The starting design was a helical minibinder of 63 residues, modelled against a PRELI/MSF1 domain-containing protein from Didymosphaeriaceae.

Target sequence: MKIFQQNTEFDYSWEEVSTSNWQKYGPWNESCKHVIAVDTLSRTVDPSTGILRTERLITCHQSAPKWVLSLLGGQDTSLVYETSYVDPSQRCVTLSSMNMTWSDLLNVRETCVYSPSSKDPKGKTQFQQRAEITALCGGWAKIRNKLEEVTVERFQQNAAKGREGFEAVLEMSRRAFREQREANSPILRQAKF

Starting binder sequence: MLIEEAEKDKDFEEAYEALEKGDYKKFQRKAEEILDKIESPEEMILLILLLIKFQDIQDRKRR

Modelled complex:
């Protein structure tokens, strides 16, 4: 097992981040271009805490030559399971995900936490990312170690790219909110998707 | 998501073709070359699938 960890900040309030998080799989996020479906499996609010729990199944398209598809049994998609918690009392968003596709060869469990920055809680959001990476393929310790190594390297290489993609979503949401307030229309004060 | 680079597609394809033709010496050489160049988890998974196919072929030859 190998671990990837990173902490960073967004120059956006927790309210902005928590509102826009469910939009990150939309067409405005450049890093999500190969996502072809996001299915909400459940959405519940705990009445005693106010915590919103959402389960999602995320489907990504895989582009591959015919001979590769033959090895995959014709499978041209990959699946990620995500659980999210929005805690309004602690002002904390937690997302946990794992791969469903190829989980007998590689298990990746990711946890992301968004909370107000201790340095500027009104204007900035702290982002904590942790991934646990376990190769499960049998018989080849060198191959297992290499699979874990390149997966950790993928998280390291893509950390800034994933942040940029979500910042684009956040900036679009911020601009839309400003335009709604400047238009001074009560009808447009309701939340957008 | 599994293979996005054309050059690496050729290396994997050559390894796959070697397996189908029964050229196991060539397959093993190509597999080692691929392993040395791998930069992504998708490429590793594809190589593992090829190694499983090779092992299945070798196990059948023992029967």
């Amino acid at each position: 097992m190998k671990i990837f960890q990173q902490n960073t900040e967004f120059d956006y309030s927790w309210e902005e981040v928590s509102t826009s998080n469910w939009q990150k799989y939309g067409p405005w996020n450049e890093s999500c271009k190969h996502v072809i479906a996001v299915d909400t499996l459940s959405r519940t609010v705990d009445p005693s805490t106010g915590i919103l729990r959402t389960e999602r199944l995320i489907t990504c398209h895989q582009s591959a030559p015919k001979w590769v598809l033959s090895l995959l049994g014709g499978q041209d998609t990959s699946l990620v399971y995500e659980t999210s918690y929005v805690d309004p009392s602690q002002r904390c968003v937690t997302l946990s995900s794992m791969n469903m596709t190829w989980s007998d060869l590689l298990n990746v469990r990711e946890t992301c936490v968004y909370s107000p920055s201790s340095k500027d809680p009104k204007g900035k959001t702290q982002f904590q990312q942790r991934a646990e990476i376990t190769a499960l393929c049998g018989g080849w310790a060198k191959i297992r170690n290499k699979l874990e190594e390149v997966t950790v390297e993928r998280f390291q290489q893509n950390a800034a790219k994933g942040r940029e993609g979500f910042e684009a979503v956040l900036e679009m949401s911020r601009r839309a909110f400003r335009e709604q307030r400047e238009a001074n229309s009560p009808i447009l004060r309701q939340a957008k998707f | 998501m599994l293979i996005e680079e054309a050059e690496k597609d050729k290396d994997f394809e050559e390894a796959y073709e070697a397996l189908e033709k029964g050229d196991y010496k060539k397959f093993q050489r190509k597999a080692e070359e691929i392993l040395d160049k791998i930069e992504s988890p998708e490429e590793m998974i594809l190589l593992i699938l090829l190694l499983i196919k090779f092992q299945d072929i070798q196990d059948r030859k023992r029967r």

Binder helix 3 supplied most of the interface. At its beginning, P41 and M44 lay against the target helix that carries I143 through R154, and E42 formed a salt bridge with target R154. Its leucines and isoleucines met a hydrophobic target surface that included V68, L71, W102, L105 and W140. From helix 2, L35 touched target I143, while F12, E13 and Y16 of helix 1 gathered around target W67.

Each trial modified the template, meaning the best design up to that point, and all substitutions were in the binder. Both the structures and the effects described here came from computation, with no experimental measurement.

## Trial 1: S40T

S40T was predicted to be neutral. Serine, in the loop before helix 3, only grazed target V150 and R154, and threonine did the same despite its extra methyl group. Binder I38 gained contact with target K146, but the template kept serine.

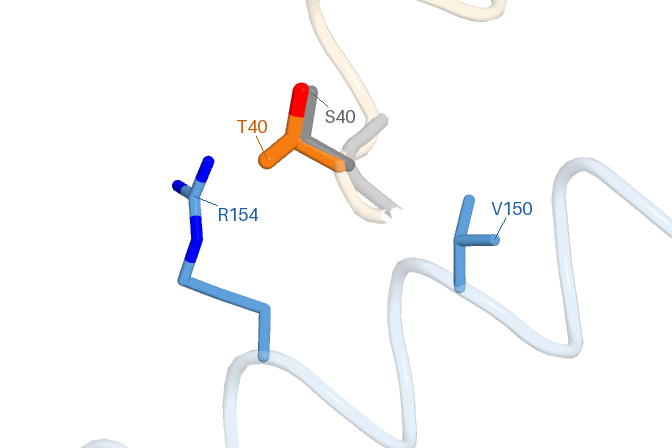
S40T, with the old side chain in gray, the new one in orange, and target V150 and R154 in blue. The close-ups each come from a single predicted structure, whose polar contacts are dashed; the description keeps to bonds found in a majority of the models.

## Trial 2: I52Q

In helix 3, I52Q was predicted to be beneficial and entered the template. Both side chains rested on target W140, so the contacts alone did not explain the gain. Glutamine may suit a partly exposed site, where its methylene groups can meet the ring while its amide faces water.

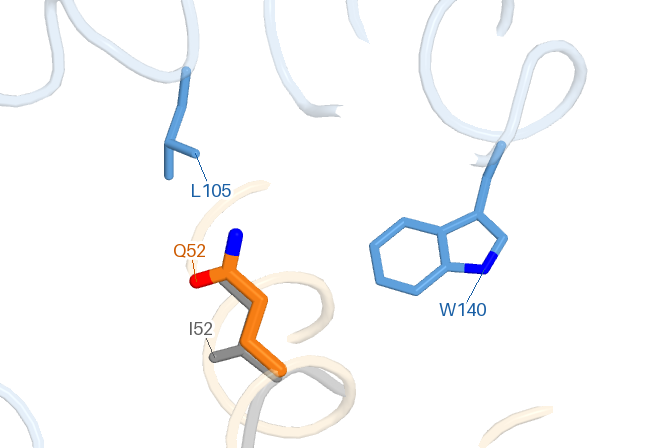
I52Q beside target L105 and W140.

## Trial 3: S40E

The prediction for S40E was deleterious, and it was discarded. Glutamate turned a marginal loop contact into a salt bridge with target R154. That arginine already paired with binder E42, so a second acid may have added competition and repulsion.

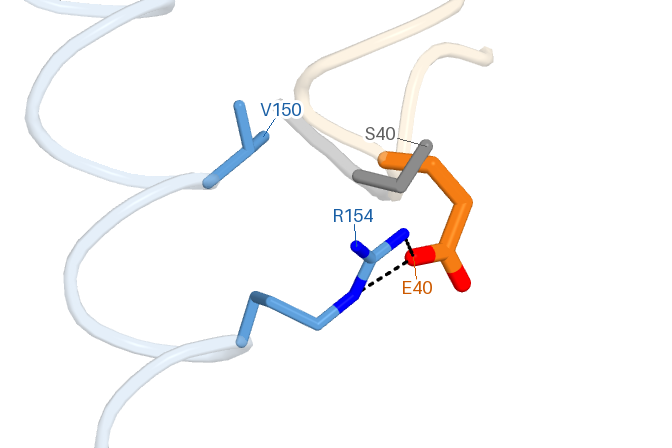
S40E with target V150 and R154.

## Trial 4: I48L

I48L was predicted to be strongly deleterious. Isoleucine in helix 3 touched target L105, C137 and I143, whereas leucine lost L105, and new contacts elsewhere did not compensate. Because the two residues are isomers, the result suggested a site sensitive to where the side chain branches. I48 stayed.

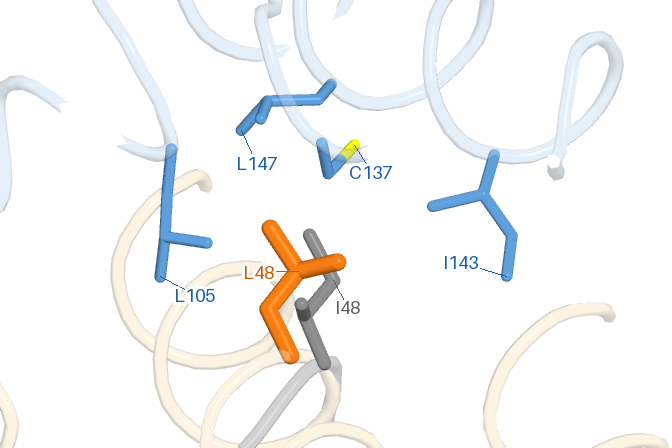
I48L among target L105, C137, I143 and L147.

## Trial 5: L35I

The helix 2 substitution L35I came out neutral in the prediction and was not adopted. Either isomer lay against target I143, which suggested looser demands on shape than at position 48.

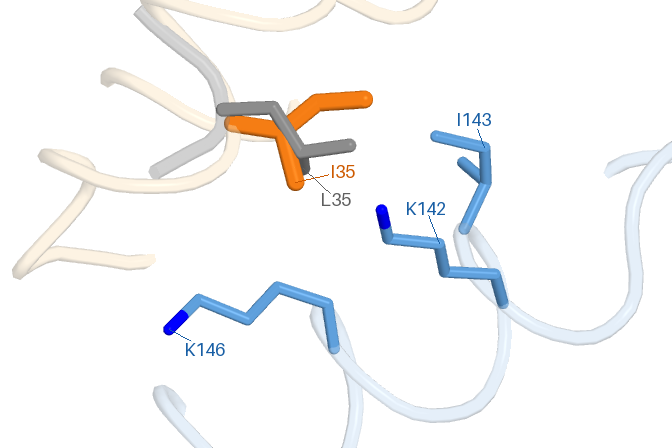
L35I near target K142, I143 and K146.

## Trial 6: E42K

A strongly deleterious effect was predicted for E42K. Glutamate had paired with target R154, but with lysine the binder could not be placed reliably on the target. Repulsion between positive charges was a plausible cause, although no dependable structure was available to support it. The template retained E42.

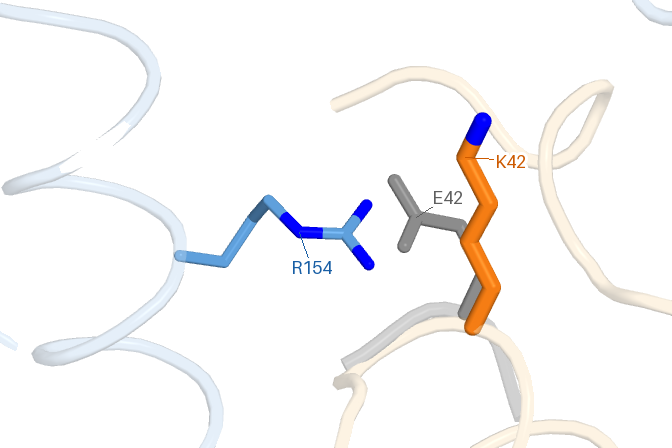
E42K and target R154.

## Trial 7: S40D

S40D was predicted to be deleterious and was dropped. Like glutamate, aspartate formed a salt bridge with target R154 where serine had made little contact. Agreement between acids of different lengths pointed to negative charge as the likely difficulty in this loop.

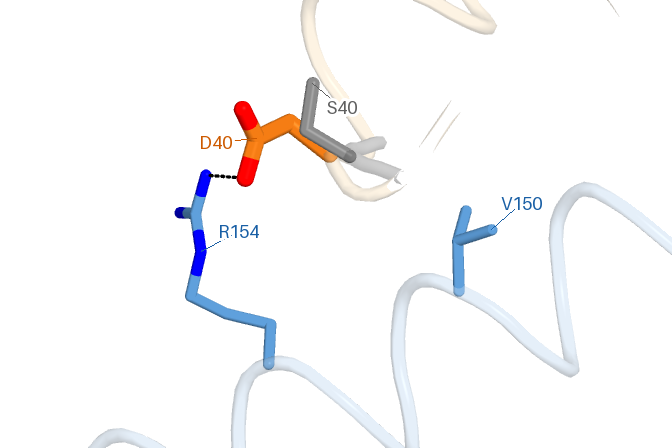
S40D beside target V150 and R154.

## Trial 8: S40W

The computed effect of S40W was neutral, leaving the template unchanged. Tryptophan reached target S63, A64, P65 and R154, and the binder shifted. Binder E5 and K8 replaced E13 and Y16 against target W67, and the E42 salt bridge disappeared. Gains and losses apparently balanced.

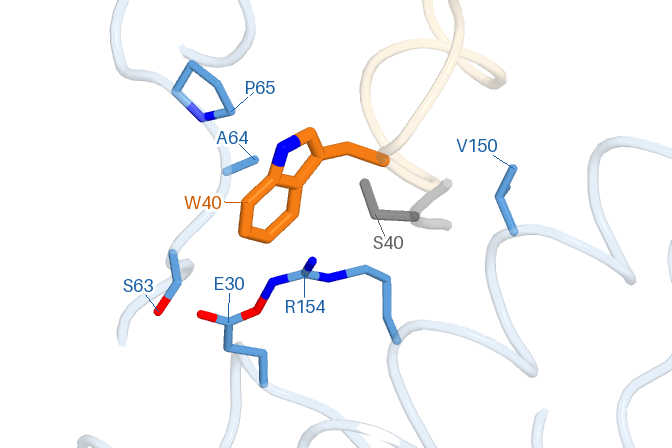
S40W with target E30, S63, A64, P65, V150 and R154.

## Trial 9: L2M+M44F

Together, L2M+M44F were predicted to be strongly deleterious, and neither was kept. Position 2, near the amino terminus, lost its faint contact with the target loop at Q62 to A64. In helix 3, methionine had touched target I143, K146 and L147, while phenylalanine met L106, L147, V150 and T151. The binder moved, separating P41 from target V150 and T151 and breaking the E42 salt bridge. The rigid ring may have forced this movement, but the two substitutions were not tested separately.

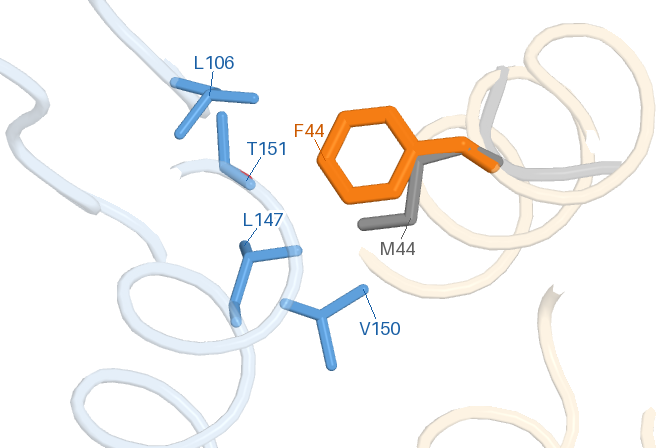
M44F with target L106, L147, V150 and T151, the old binder superimposed on the new pose.

## Trial 10: M44Q

M44Q was predicted to be deleterious, so methionine remained. Glutamine touched target V150 in place of I143, K146 and L147. In the shifted complex, binder L35 left target I143 and binder I45 left target W102. Although close to methionine in size, glutamine was probably too polar for this patch.

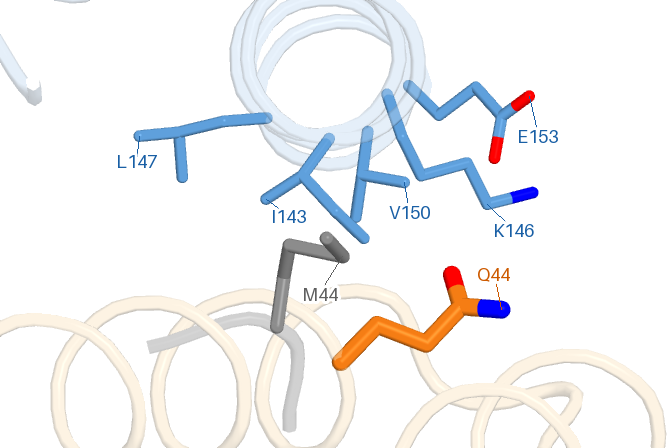
M44Q among target I143, K146, L147, V150 and E153.

## Trial 11: M44I

For M44I the prediction was also deleterious, and the template was unchanged. Isoleucine likewise exchanged methionine's contacts for target V150 as the binder shifted. Hydrophobicity alone thus seemed insufficient, and the site appeared to favor a chain that was also flexible and unbranched.

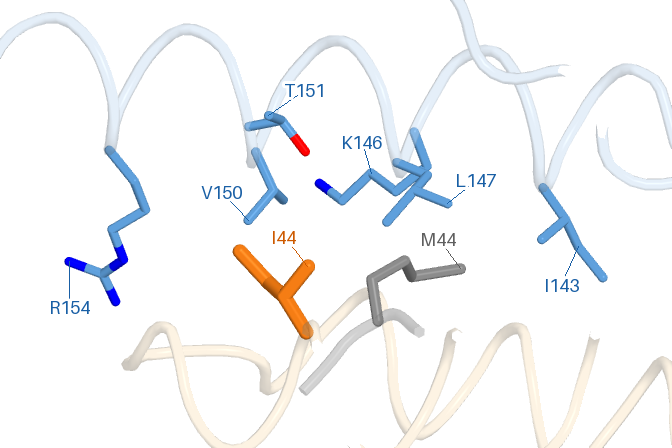
M44I with target I143, K146, L147, V150, T151 and R154.

## Trial 12: E42Y+Q52I

The combination E42Y+Q52I was predicted to be strongly deleterious and was set aside. Tyrosine gave up the salt bridge to target R154 and only brushed Q62 and V68, while the restored isoleucine made no lasting contact with target W140. Trials 2 and 6 suggested that both changes could have contributed, in unknown shares.

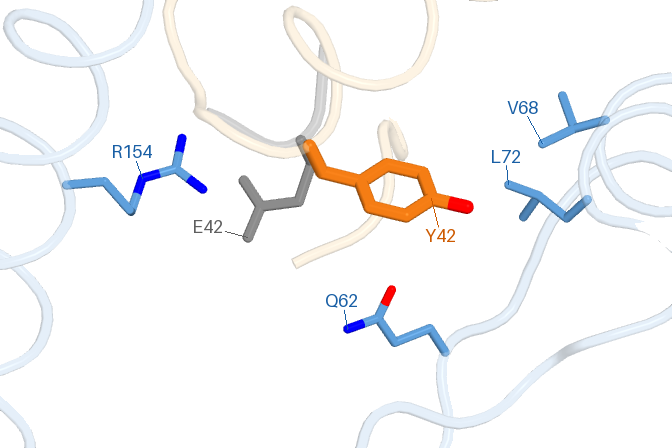
E42Y with target Q62, V68, L72 and R154.

## Trial 13: L49A+K53H

In helix 3, L49A+K53H had a deleterious predicted effect and was not carried forward. Alanine lost leucine's contact with target W102 and scarcely reached L71 and L72. Histidine settled against target L71, which lysine had only skimmed. The lost hydrophobic bulk may have outweighed that gain, although neither change was isolated.

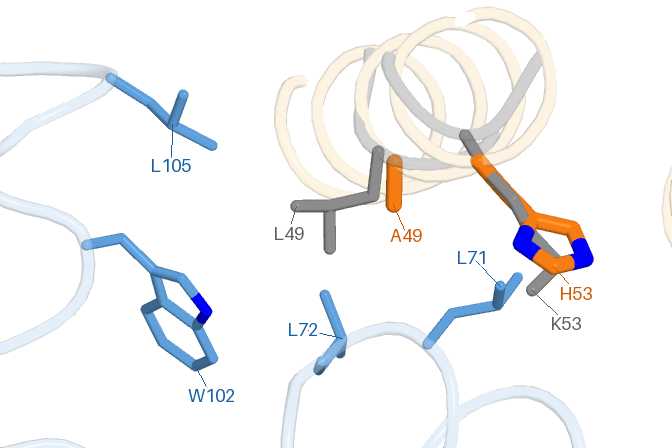
L49A+K53H beside target L71, L72, W102 and L105.

## Trial 14: I38V

I38V was predicted to be beneficial and joined I52Q in the template. This loop residue made only glancing contact with target K146 and V150, both before and after. However, binder L35 now touched K146 and binder M44 touched V150, so the smaller side chain may have let its neighbors sit closer to the target helix.

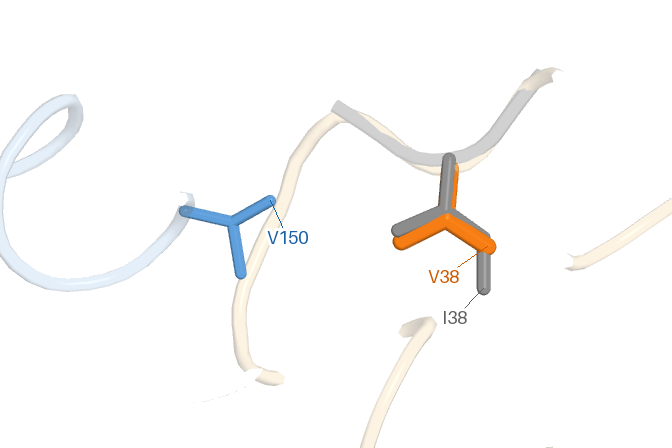
I38V near target V150.

## Trial 15: E13K

The charge reversal E13K was predicted to be neutral, and glutamate was retained. Both residues leaned from helix 1 onto target W67, probably through their methylene groups, which would explain why charge mattered little.

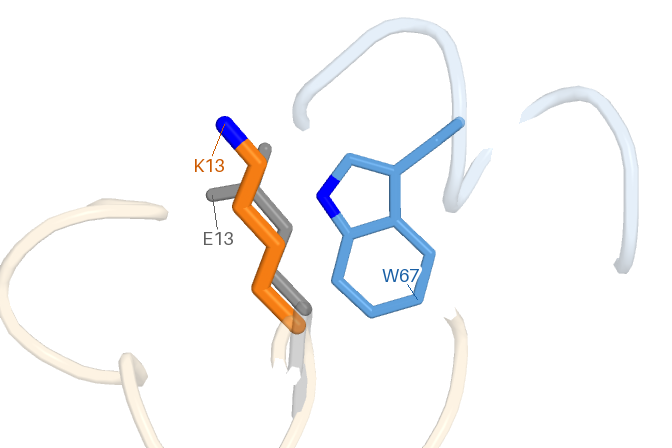
E13K beside target W67.

## Trial 16: D9L+L46V

The prediction for D9L+L46V was beneficial, and both passed into the template. In helix 1, aspartate had hardly reached target W67, whereas leucine lay on P65, a suitable nonpolar partner. In helix 3, position 46 switched from target V68 to W67. Binder L2 also gained contacts with target Q62, A64 and W102. Better coverage of this region may explain the benefit, which could not be assigned to either substitution alone.

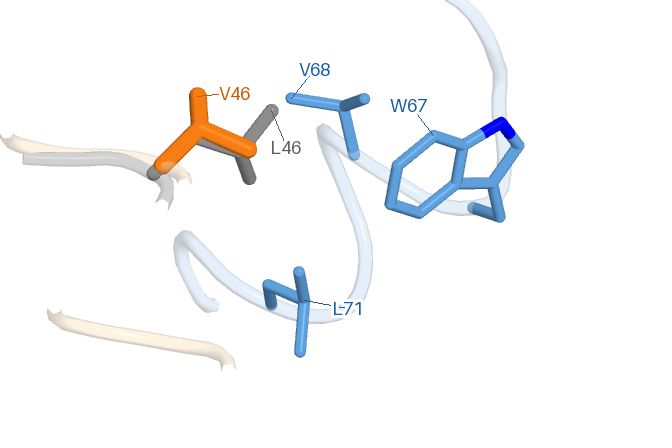
L46V with target W67, V68 and L71.

## Trial 17: L35F

L35F was predicted to be neutral, so leucine stayed. The ring kept target I143 and K146 and added K142. Meanwhile, binder V38, M44 and Q52 lost their respective contacts with target K146, V150 and W140, perhaps cancelling the gain.

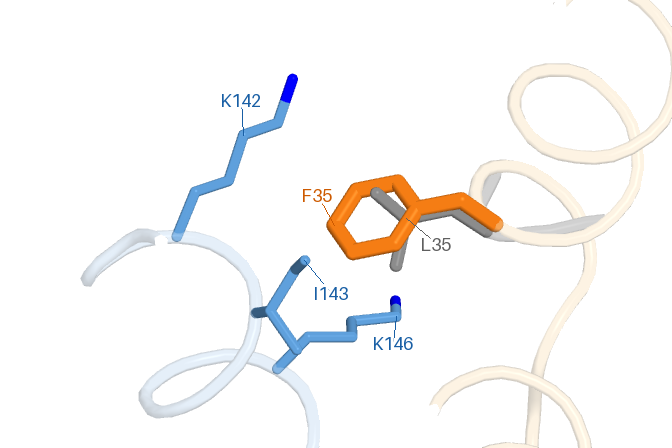
L35F against target K142, I143 and K146.

## Trial 18: F12Q

A deleterious effect was predicted for F12Q in helix 1, and phenylalanine was kept. Glutamine still touched target W67, but an amide probably replaced the aromatic contact poorly. Elsewhere, despite some new contacts, binder E42, M44 and I45 parted from target W102, V150 and L105, respectively.

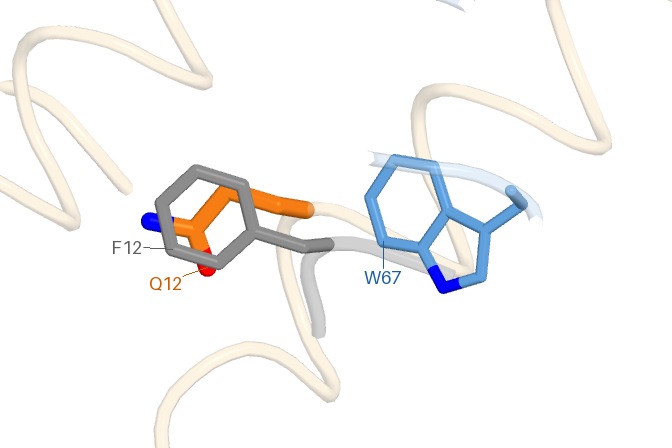
F12Q beside target W67.

## The final design

The best design carried D9L+I38V+L46V+I52Q. It was predicted to be a large improvement on the start, and its interface was modelled with confidence.

Final binder sequence: MLIEEAEKLKDFEEAYEALEKGDYKKFQRKAEEILDKVESPEEMIVLILLLQKFQDIQDRKRR

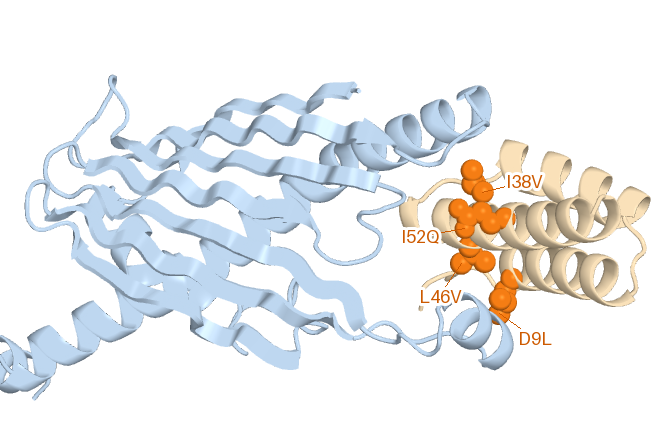
The final complex, with the target in pale blue, the binder in pale orange, and side chains that differ from the start as orange spheres.

For this target, the predictions favored a closely fitted hydrophobic face on binder helix 3. That meant flexible methionine at 44 against target I143, K146, L147 and V150, isoleucine at 48 against target L105, C137 and I143, and probably leucine at 49. Flanking this face, they favored glutamate at 42 to pair with target R154 and glutamine at 52 against target W140, with compact valine at 38 in the preceding loop. Around target P65 and W67, they preferred an aromatic residue at binder position 12 and the combination of leucine at 9 with valine at 46.

Binder positions 13 and 35 tolerated the replacements tried, and position 40 accepted the uncharged ones. The predictions argued against an acid at 40, lysine at 42, glutamine at 12, leucine at 48, and polar or branched replacements at 44.